# Interface mutations in a minibinder against a bacterial HNH endonuclease domain protein

The target is a bacterial HNH endonuclease domain protein.

Target sequence: MSTYIPASLRQQILSLDARRCAYCQSPQALMGVTFEIEHIIPISAGGSTSLENLCLSCPTCNRYKATRIAAQDPESHIEVSLFHPRRQNWTTHFAWSSDMTRVIGLTPNGRATIELFHIN

Starting binder sequence: DNEEPDGRMEARLKKYAKSPEAIIDLLENIEDDDQFEFIYERFEVFMKKNDYKGPDKVLEKGRERYKKRKRRKRR

Predicted starting complex, target first:
């Protein structure tokens, strides 16, 4: 799916996500690779190419997500939507462990996201 | 092999924390102030929790080099 993203929009996304993966929060500098700008809702499912549907994603999270927008919460076993970086606040669904290295799911959506993306 | 006992963040921090020089070089070459503070904070907590030797000295040297490099680039 080749979609042109203007340079100004790319810079807005990079700034908005502070050059960290919108899902796992890994900083681009720590991983030493170029992160991808991805559609949160894929184009095939009607997603727009606009600020409200684009986010920065590390290659690992991009690969695990693929075209998915939902996953099973490992606690309840119910399928729920994945965390939406532009419509939801990260801190509503996730917290850092005390040593700031593990991500804790605070909600079914947070837990499902952690599980699908293999964040921990 | 894909089931690391550590999370992805911890594994990345451990990789660099094997060498003070690796931490310092990483910190020096970060492009964004926001990323610098994010990474700095995680190394600080990680190193102190895991009883690394002299974390303050290592991290402050990294910050010193970062500030020096940023001044050069601002020109």
């Amino acid at each position: 799916m080749s979609t042109y993203i203007p340079a100004s929009l790319r810079q807005q996304i990079l700034s908005l996500d502070a050059r960290r993966c919108a899902y796992c929060q890994s900083p681009q500098a720590l991983m030493g690779v170029t992160f991808e700008i991805e559609h949160i809702i894929p184009i095939s499912a009607g997603g727009s190419t606009s600020l409200e549907n684009l986010c920065l994603s590390c290659p690992t999270c991009n690969r695990y997500k693929a075209t998915r927008i939902a996953a099973q919460d490992p606690e309840s076993h119910i399928e729920v939507s994945l965390f939406h970086p532009r419509r939801q606040n990260w801190t509503t669904h996730f917290a850092w462990s005390s040593d700031m290295t593990r991500v804790i799911g605070l909600t079914p959506n947070g837990r499902a996201t952690i599980e699908l993306f293999h964040i921990n | 092999d894909n089931e690391e006992p550590d999370g992805r963040m911890e594994a990345r921090l451990k990789k660099y924390a094997k060498s003070p020089e690796a931490i310092i070089d990483l910190l020096e070459n970060i492009e964004d102030d926001d990323q610098f503070e994010f990474i700095y904070e995680r190394f600080e907590v990680f190193m102190k929790k895991n009883d690394y030797k002299g974390p303050d000295k290592v991290l402050e040297k990294g910050r010193e080099r970062y500030k020096k490099r940023k001044r050069r680039k601002r020109r």

Every structure and effect reported here comes from a computational prediction of the interface, not from measurement.

## The surface around target Pro27 and Trp96

Trial 1 gives the binder glutamate in place of Asp6, a loop residue grazing target Asn120, and tryptophan in place of Arg42, which rests on target Trp96 and Met100 from helix 3. With this pair included, the binder is predicted to fall far short of the starting design. Trp42 adds contacts with target Pro27 and Leu30, but binder Met9 and Arg12 lose theirs with these residues, suggesting that the indole crowds its neighbours.

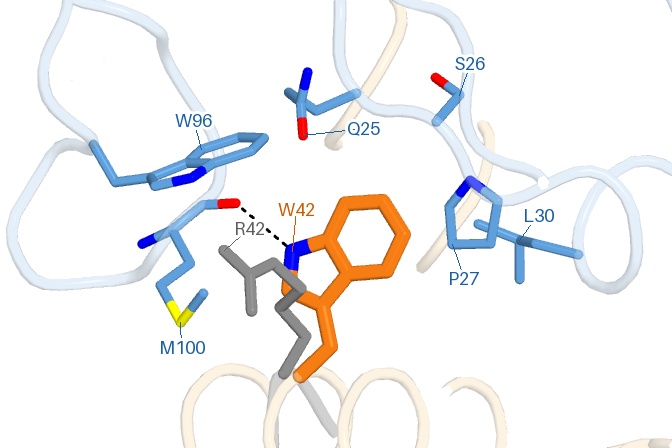
Tryptophan (orange) in place of Arg42 (gray), with target residues including Pro27, Leu30, Trp96 and Met100 (blue). In every panel, a dashed line is a polar contact in that particular model; the text follows the consensus of the predictions, so the two can differ.

Trial 2 puts tyrosine in place of Arg42 and isoleucine in place of Met9, a helix 1 residue touching target Pro27, Trp96 and Thr101. Predicted binding is on par with the starting design, which remains the best so far. Ile9 loses target Pro27, while Tyr42 reaches it and Leu30, so the changes may offset each other.

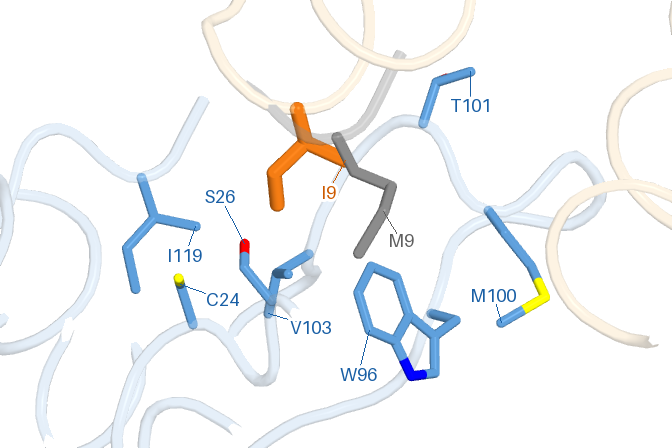
Isoleucine in place of Met9, with target Trp96, Met100 and Thr101.

Trial 3 introduces phenylalanine in place of Glu10 (beside target Asp99 and Thr101), glutamine in place of Arg12 (against target Leu30 and Met31) and glutamate in place of Leu26 (in helix 2, grazing target Ala29 and Leu30). The modelled complex binds less tightly than the best design so far. Gln12 leaves target Leu30 and Glu26 meets it, probably a poor setting for a carboxylate.

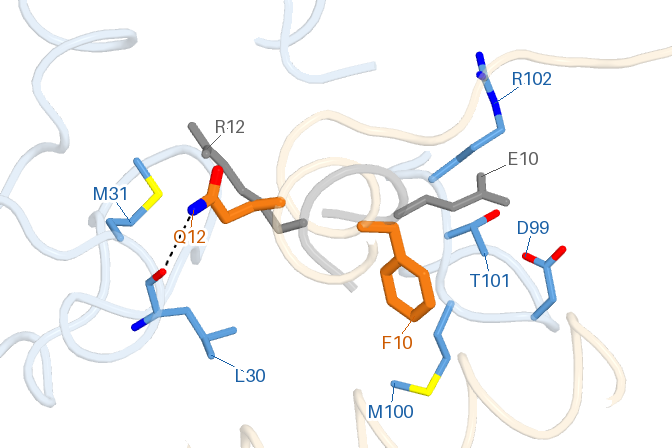
Glutamine in place of Arg12 and phenylalanine in place of Glu10, with target Leu30, Met31, Asp99 and Thr101.

Trial 4 tests tyrosine in place of Met9 and valine in place of Phe38, whose ring extends from helix 3 onto target Arg20, Gln25 and Pro27. The computed verdict is greatly reduced binding. The binder cannot be placed reliably, so contacts offer no explanation, although valine is too short to cover the same surface.

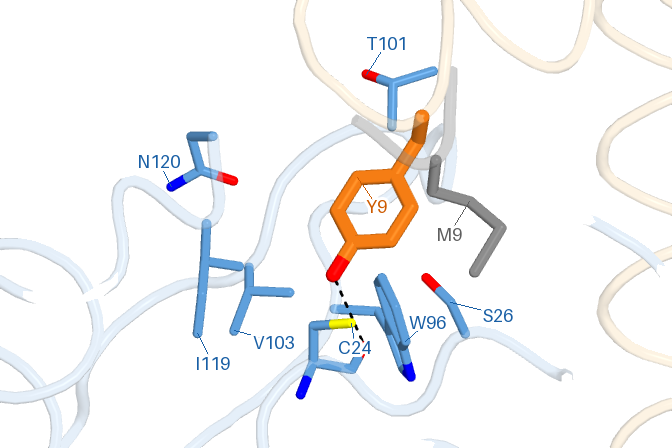
Tyrosine in place of Met9, with target Ser26, Trp96 and Thr101.

Trial 5 uses proline in place of Arg42 and histidine in place of Lys49, the salt-bridge partner of target Asp99. Relative to the best design so far, the prediction is much worse. No dependable bound arrangement emerges. Proline may disrupt helix 3, and a mostly neutral histidine would pair poorly with aspartate.

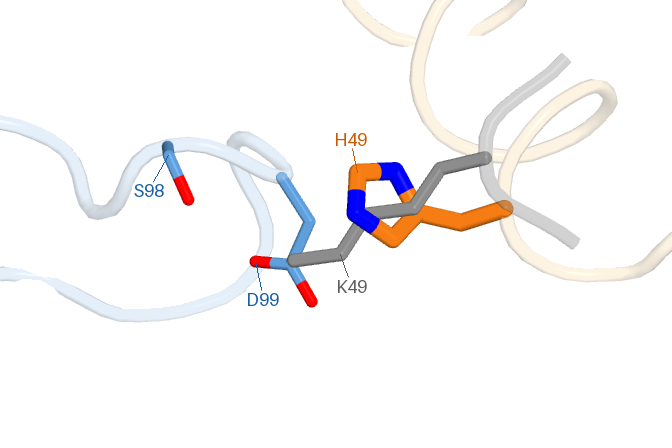
Histidine in place of Lys49, with target Ser98 and Asp99.

Trial 6 combines valine in place of Phe38 with leucine in place of Ile39, changing two residues that meet target Pro27. Set against the best design so far, this variant is expected to be a far weaker binder. Its position is uncertain. Valine at 38 also appears in trial 4, which casts suspicion on the missing ring without isolating it.

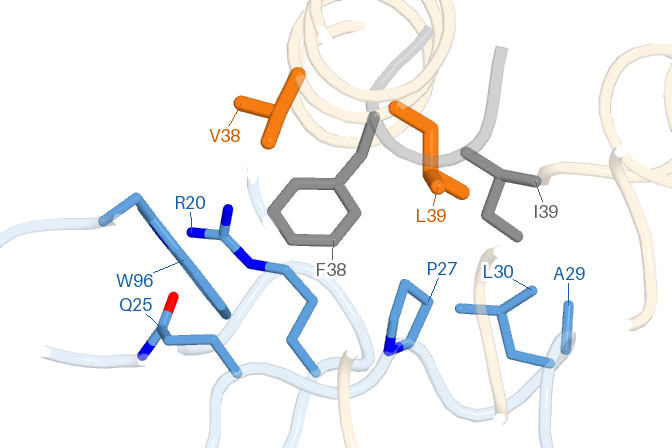
Leucine in place of Ile39 and valine in place of Phe38, with target Arg20, Gln25 and Pro27.

Trial 7 has glutamate in place of both Arg42 and Asp32, a loop residue salt-bridged to target Arg19. With these mutations, the binder is predicted to underperform the best design so far by a wide margin. Its contacts are unresolved, but an added negative charge facing the loop of target Asp99 may be unfavourable.

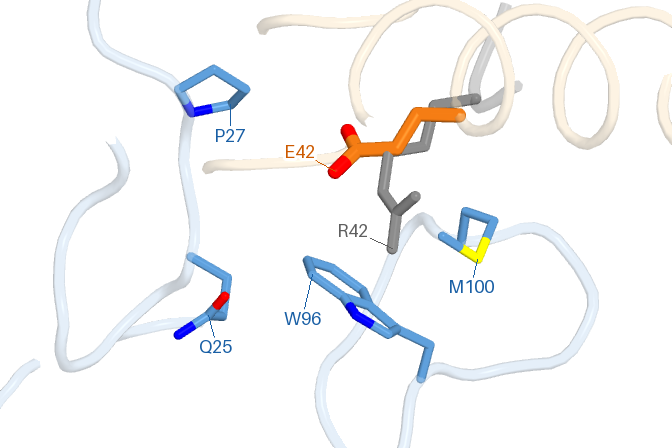
Glutamate in place of Arg42, with target Pro27, Trp96 and Met100.

Trial 8 puts tyrosine in place of Ile39, on target Pro27, and isoleucine in place of Arg42, on target Trp96 and Met100. Modelled binding is weaker than that of the best design so far, still the starting sequence. Ile42 does not reach target Trp96, and binder Gln35 loses its hydrogen bond to the backbone of target Arg19. Either loss could contribute.

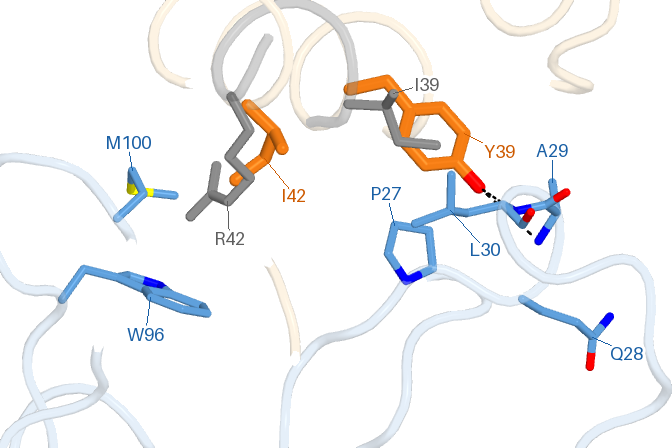
Tyrosine in place of Ile39 and isoleucine in place of Arg42, with target Pro27, Leu30, Trp96 and Met100.

## The target's Ala18 to Leu30 stretch and its surroundings

Trial 9 introduces glutamate in place of Gln35, which hydrogen-bonds to the target backbone at Arg19 and Ala29, and glutamine in place of Glu41, which touches target Met100. The complex is predicted to bind more tightly, and both mutations are carried forward. Glu35 bonds to the backbone of target Gln28 and Ala29, at the start of a short helix where free amide groups typically welcome a carboxylate. Gln41 keeps its contact while shedding a negative charge. Either change may help.

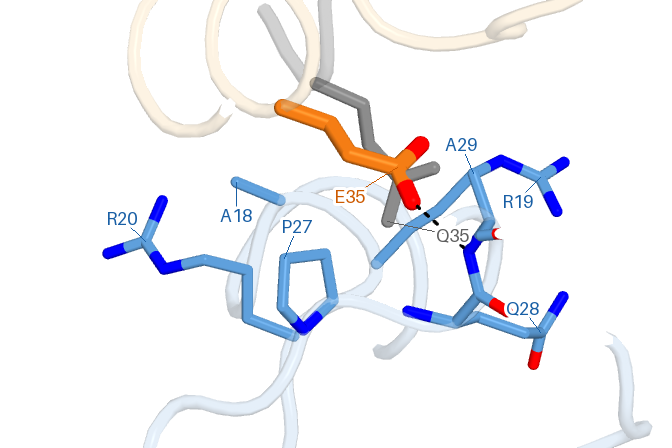
Glutamate in place of Gln35, with target Arg19, Pro27, Gln28 and Ala29.

Trial 10 tests aspartate in place of Met9, now resting on target Thr101, and tryptophan in place of Phe38, which now also reaches target Trp96. The predicted verdict is sharply reduced binding. Asp9 hydrogen-bonds to target Ser26 but lies against Leu30, while Trp38 trades target Gln25 for Met100. Partly burying a charge or enlarging the ring could be responsible.

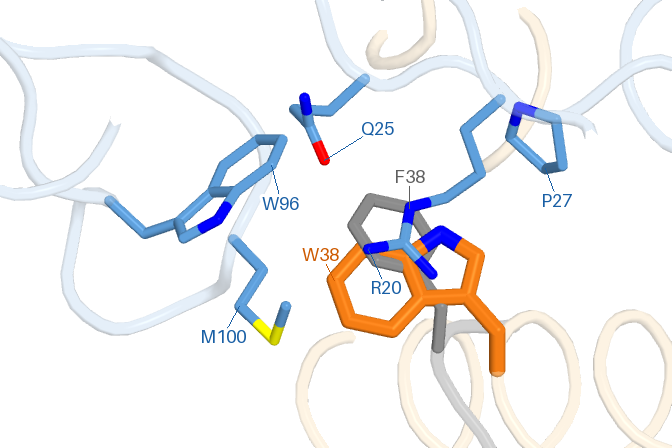
Tryptophan in place of Phe38, with target Arg20, Gln25, Pro27, Trp96 and Met100.

Trial 11 uses phenylalanine in place of Tyr16, on target Leu30, and proline in place of Leu26, on target Ala29 and Leu30. The computed result is worse than for the best design so far. Phe16 keeps its contact, whereas Pro26 only grazes target Ala29. Lost nonpolar packing and strain in helix 2 are plausible causes.

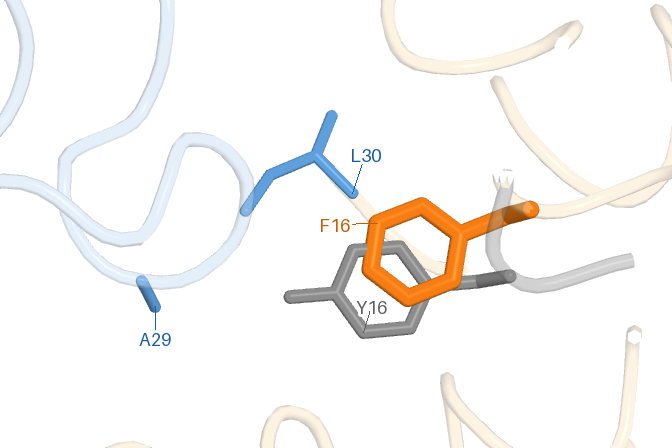
Phenylalanine in place of Tyr16, with target Ala29 and Leu30.

Trial 12 pairs valine in place of Asp32, which touches target Ala18 and Arg19, with tyrosine in place of Ile39, on target Pro27. Compared with the best design so far, the variant is a much weaker predicted binder. Val32 leaves target Arg19, and binder Glu35 loses its bond to target Gln28. As in trial 8, tyrosine at 39 accompanies a disturbance at binder position 35, suggesting that it is too bulky.

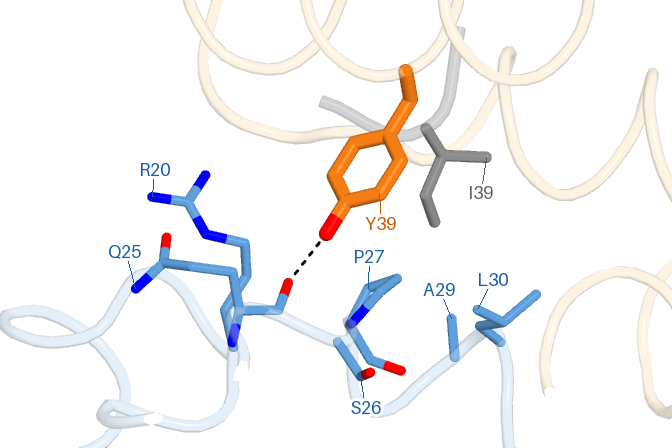
Tyrosine in place of Ile39, with target Pro27, Ala29 and Leu30.

Trial 13 puts isoleucine in place of Leu26, on target Ala29 and Leu30, and glycine in place of Phe38, on the patch around target Pro27. With both included, the binder is expected to lag far behind the best design so far. Gly38 makes no stable contact and Ile26 only marginal ones. Glycine probably leaves the patch uncovered and may loosen helix 3.

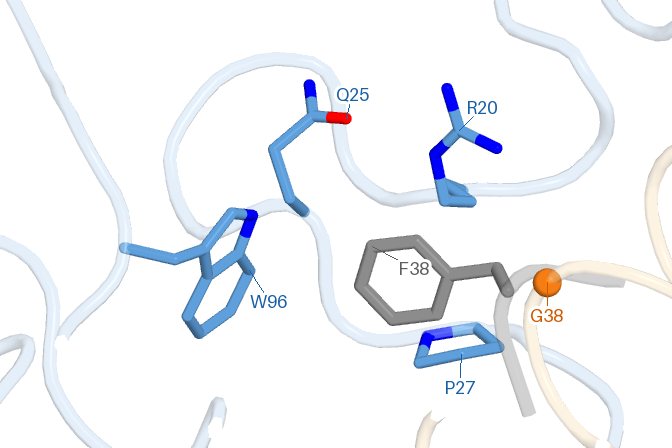
Glycine in place of Phe38, with target Arg20, Gln25, Pro27 and Trp96.

Trial 14 introduces glutamine in place of Arg8 (hydrogen-bonded to the backbone of target Phe117 and His118), phenylalanine in place of Ile39 (on target Pro27) and tyrosine in place of Phe43 (on target Leu30). Predicted binding is far weaker than that of the best design so far. Without a reliable complex the cause stays open, though crowding at binder position 39 would fit earlier trials.

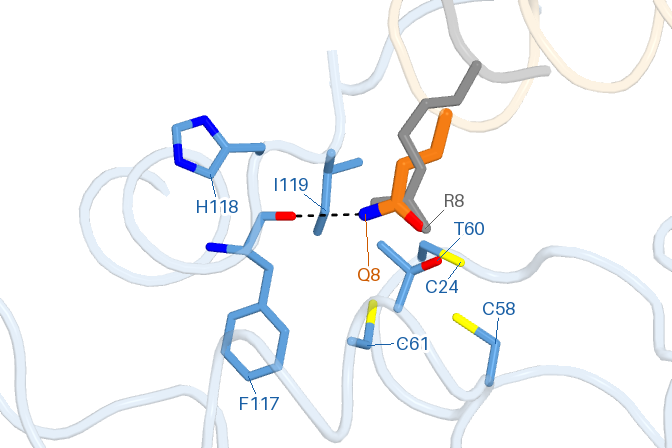
Glutamine in place of Arg8, with target Cys24, Phe117, His118 and Ile119.

Trial 15 tests aspartate in place of Glu10, on target Thr101, and alanine in place of Asp32, on target Ala18 and Arg19. The modelled complex binds much less tightly. Asp10 keeps its contact, but Ala32 scarcely reaches target Arg19, and binder Glu35 again loses target Gln28. An aspartate beside that arginine may steady this edge of the interface.

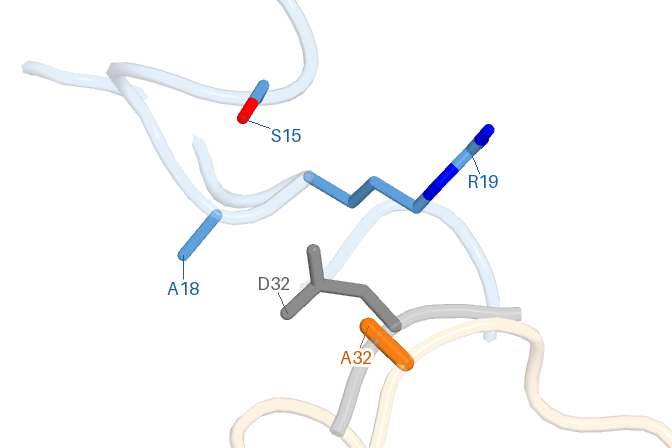
Alanine in place of Asp32, with target Ser15, Ala18 and Arg19.

Trial 16 has valine in place of Tyr16 (on target Leu30) and tryptophan in place of both Ile30 (grazing target Ala29) and Glu35 (bonded to target Gln28 and Ala29). The computed verdict is a large loss of binding. The bound geometry is uncertain, but tryptophan cannot accept hydrogen bonds as glutamate does, and two indoles may not fit here.

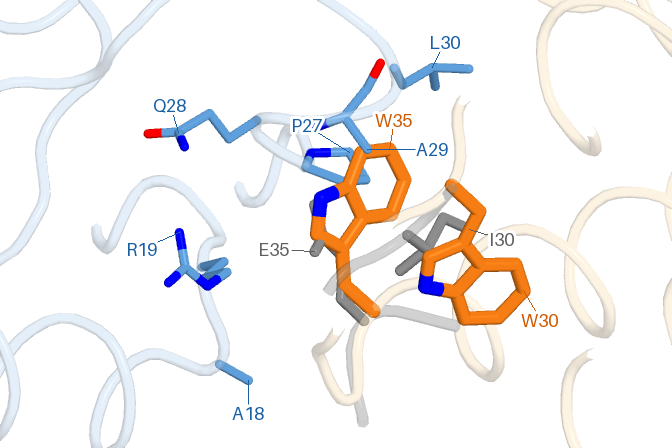
Tryptophan in place of Glu35 and Ile30, with target Pro27, Gln28 and Ala29, the variant being overlaid on the earlier design's pose.

## The start of binder helix 1

Trial 17 uses valine in place of Arg8 (touching target Cys24 and Phe117 through Ile119), tryptophan in place of Glu10 (on target Thr101) and asparagine in place of Asp34 (grazing target Ala18 and Arg20). The prediction is far worse than for the best design so far. Val8 only brushes target Ile119, Trp10 and Asn34 gain nothing, and binder Arg42 loses a bond to the backbone of target Met100. Losing contacts without compensation may explain the drop.

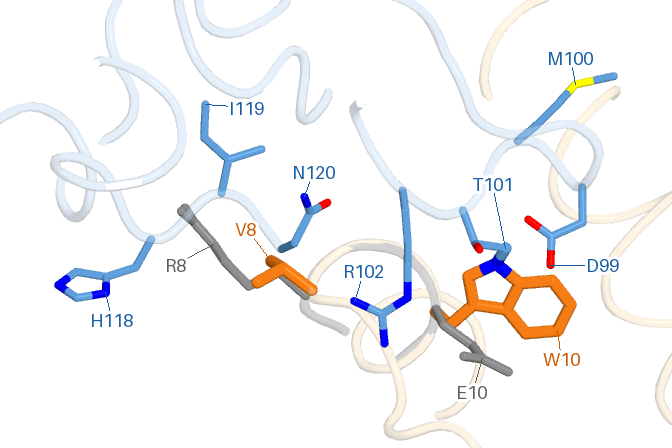
Valine in place of Arg8 and tryptophan in place of Glu10, with target Asp99, Thr101, His118 and Ile119.

Trial 18 puts serine in place of Gly7, a loop residue grazing target Arg102 and Asn120, and proline in place of Arg8. Set against the best design so far, the variant is a stronger predicted binder, and both mutations are kept. Ser7 hydrogen-bonds to the backbone of target Thr101 and lies against Arg102 and Asn120. Pro8 gives up the arginine's contacts and touches target Asn120. The new bond may compensate, and proline, which suits the first turn of a helix, may stiffen this junction.

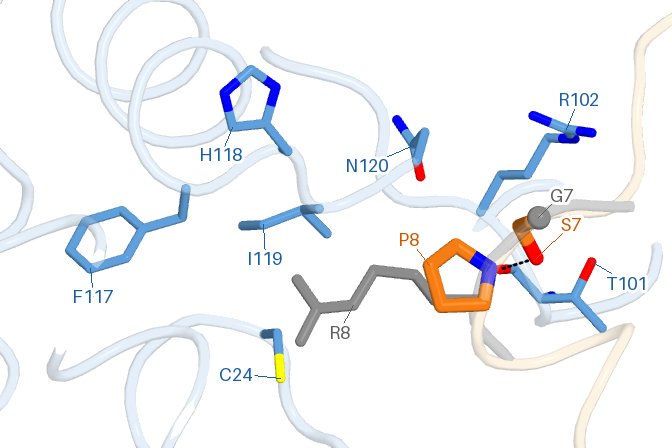
Proline in place of Arg8 and serine in place of Gly7, with target Thr101, Arg102 and Asn120.

Trial 19 introduces asparagine in place of Pro5 (whose backbone bonds to target Arg102), lysine in place of Glu10 (near the like charge of target Asp99) and glutamate in place of Lys15 (without a stable target contact). The complex is predicted to bind more tightly, and all three mutations are kept. Asn5 preserves the backbone bond, Glu15 stays off the interface, and Lys10 forms a salt bridge with target Asp99. Turning repulsion into attraction plausibly outweighs a lost bridge between binder Glu4 and target Arg102, although no variant isolates the lysine.

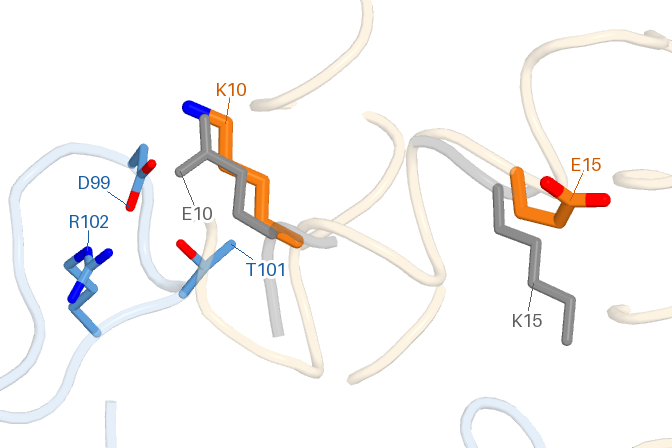
Lysine in place of Glu10 and glutamate in place of Lys15, with target Asp99, Thr101 and Arg102.

## The whole interface

The best design overall carries Asn5, Ser7, Pro8, Lys10, Glu15, Glu35 and Gln41, and is predicted to bind far better than the starting design.

Final binder sequence: DNEENDSPMKARLKEYAKSPEAIIDLLENIEDDDEFEFIYQRFEVFMKKNDYKGPDKVLEKGRERYKKRKRRKRR

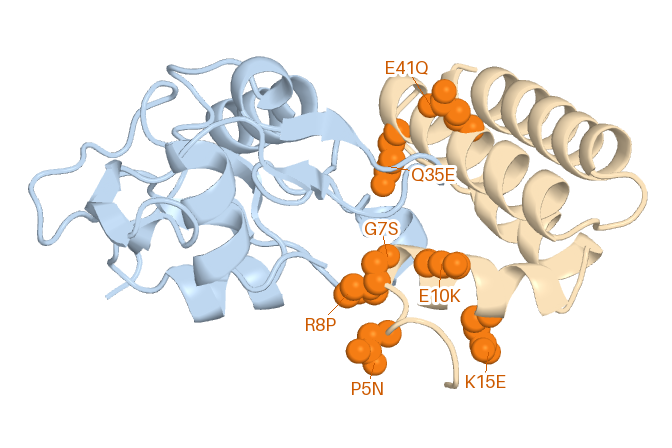
The final complex, with the target pale blue, the binder pale orange and side chains that differ from the start as orange spheres.

The predictions favour a close-fitting, largely nonpolar centre over target Pro27, Leu30, Trp96 and Met100. Binder Phe38 and Ile39 sit at its core, surrounded by Met9, Arg12, Leu13, Tyr16, Leu26, Arg42 and Phe43. Isoleucine at 9 with tyrosine at 42 is tolerated.

Around this centre they favour matched polar groups: glutamate at 35 for the backbone of target Gln28 and Ala29, aspartate at 32 beside target Arg19, and lysines at 10 and 49 near target Asp99. Neutral glutamine at 41 and a serine and proline pair at 7 and 8 complete the preferred rim.

They disfavour replacing binder Phe38 or Asp32, aromatic bulk at 39, tryptophan at 42, acids at 9, 26 or 42, and proline at helical positions 26 or 42. Because every trial combines mutations, each single-position preference remains an inference.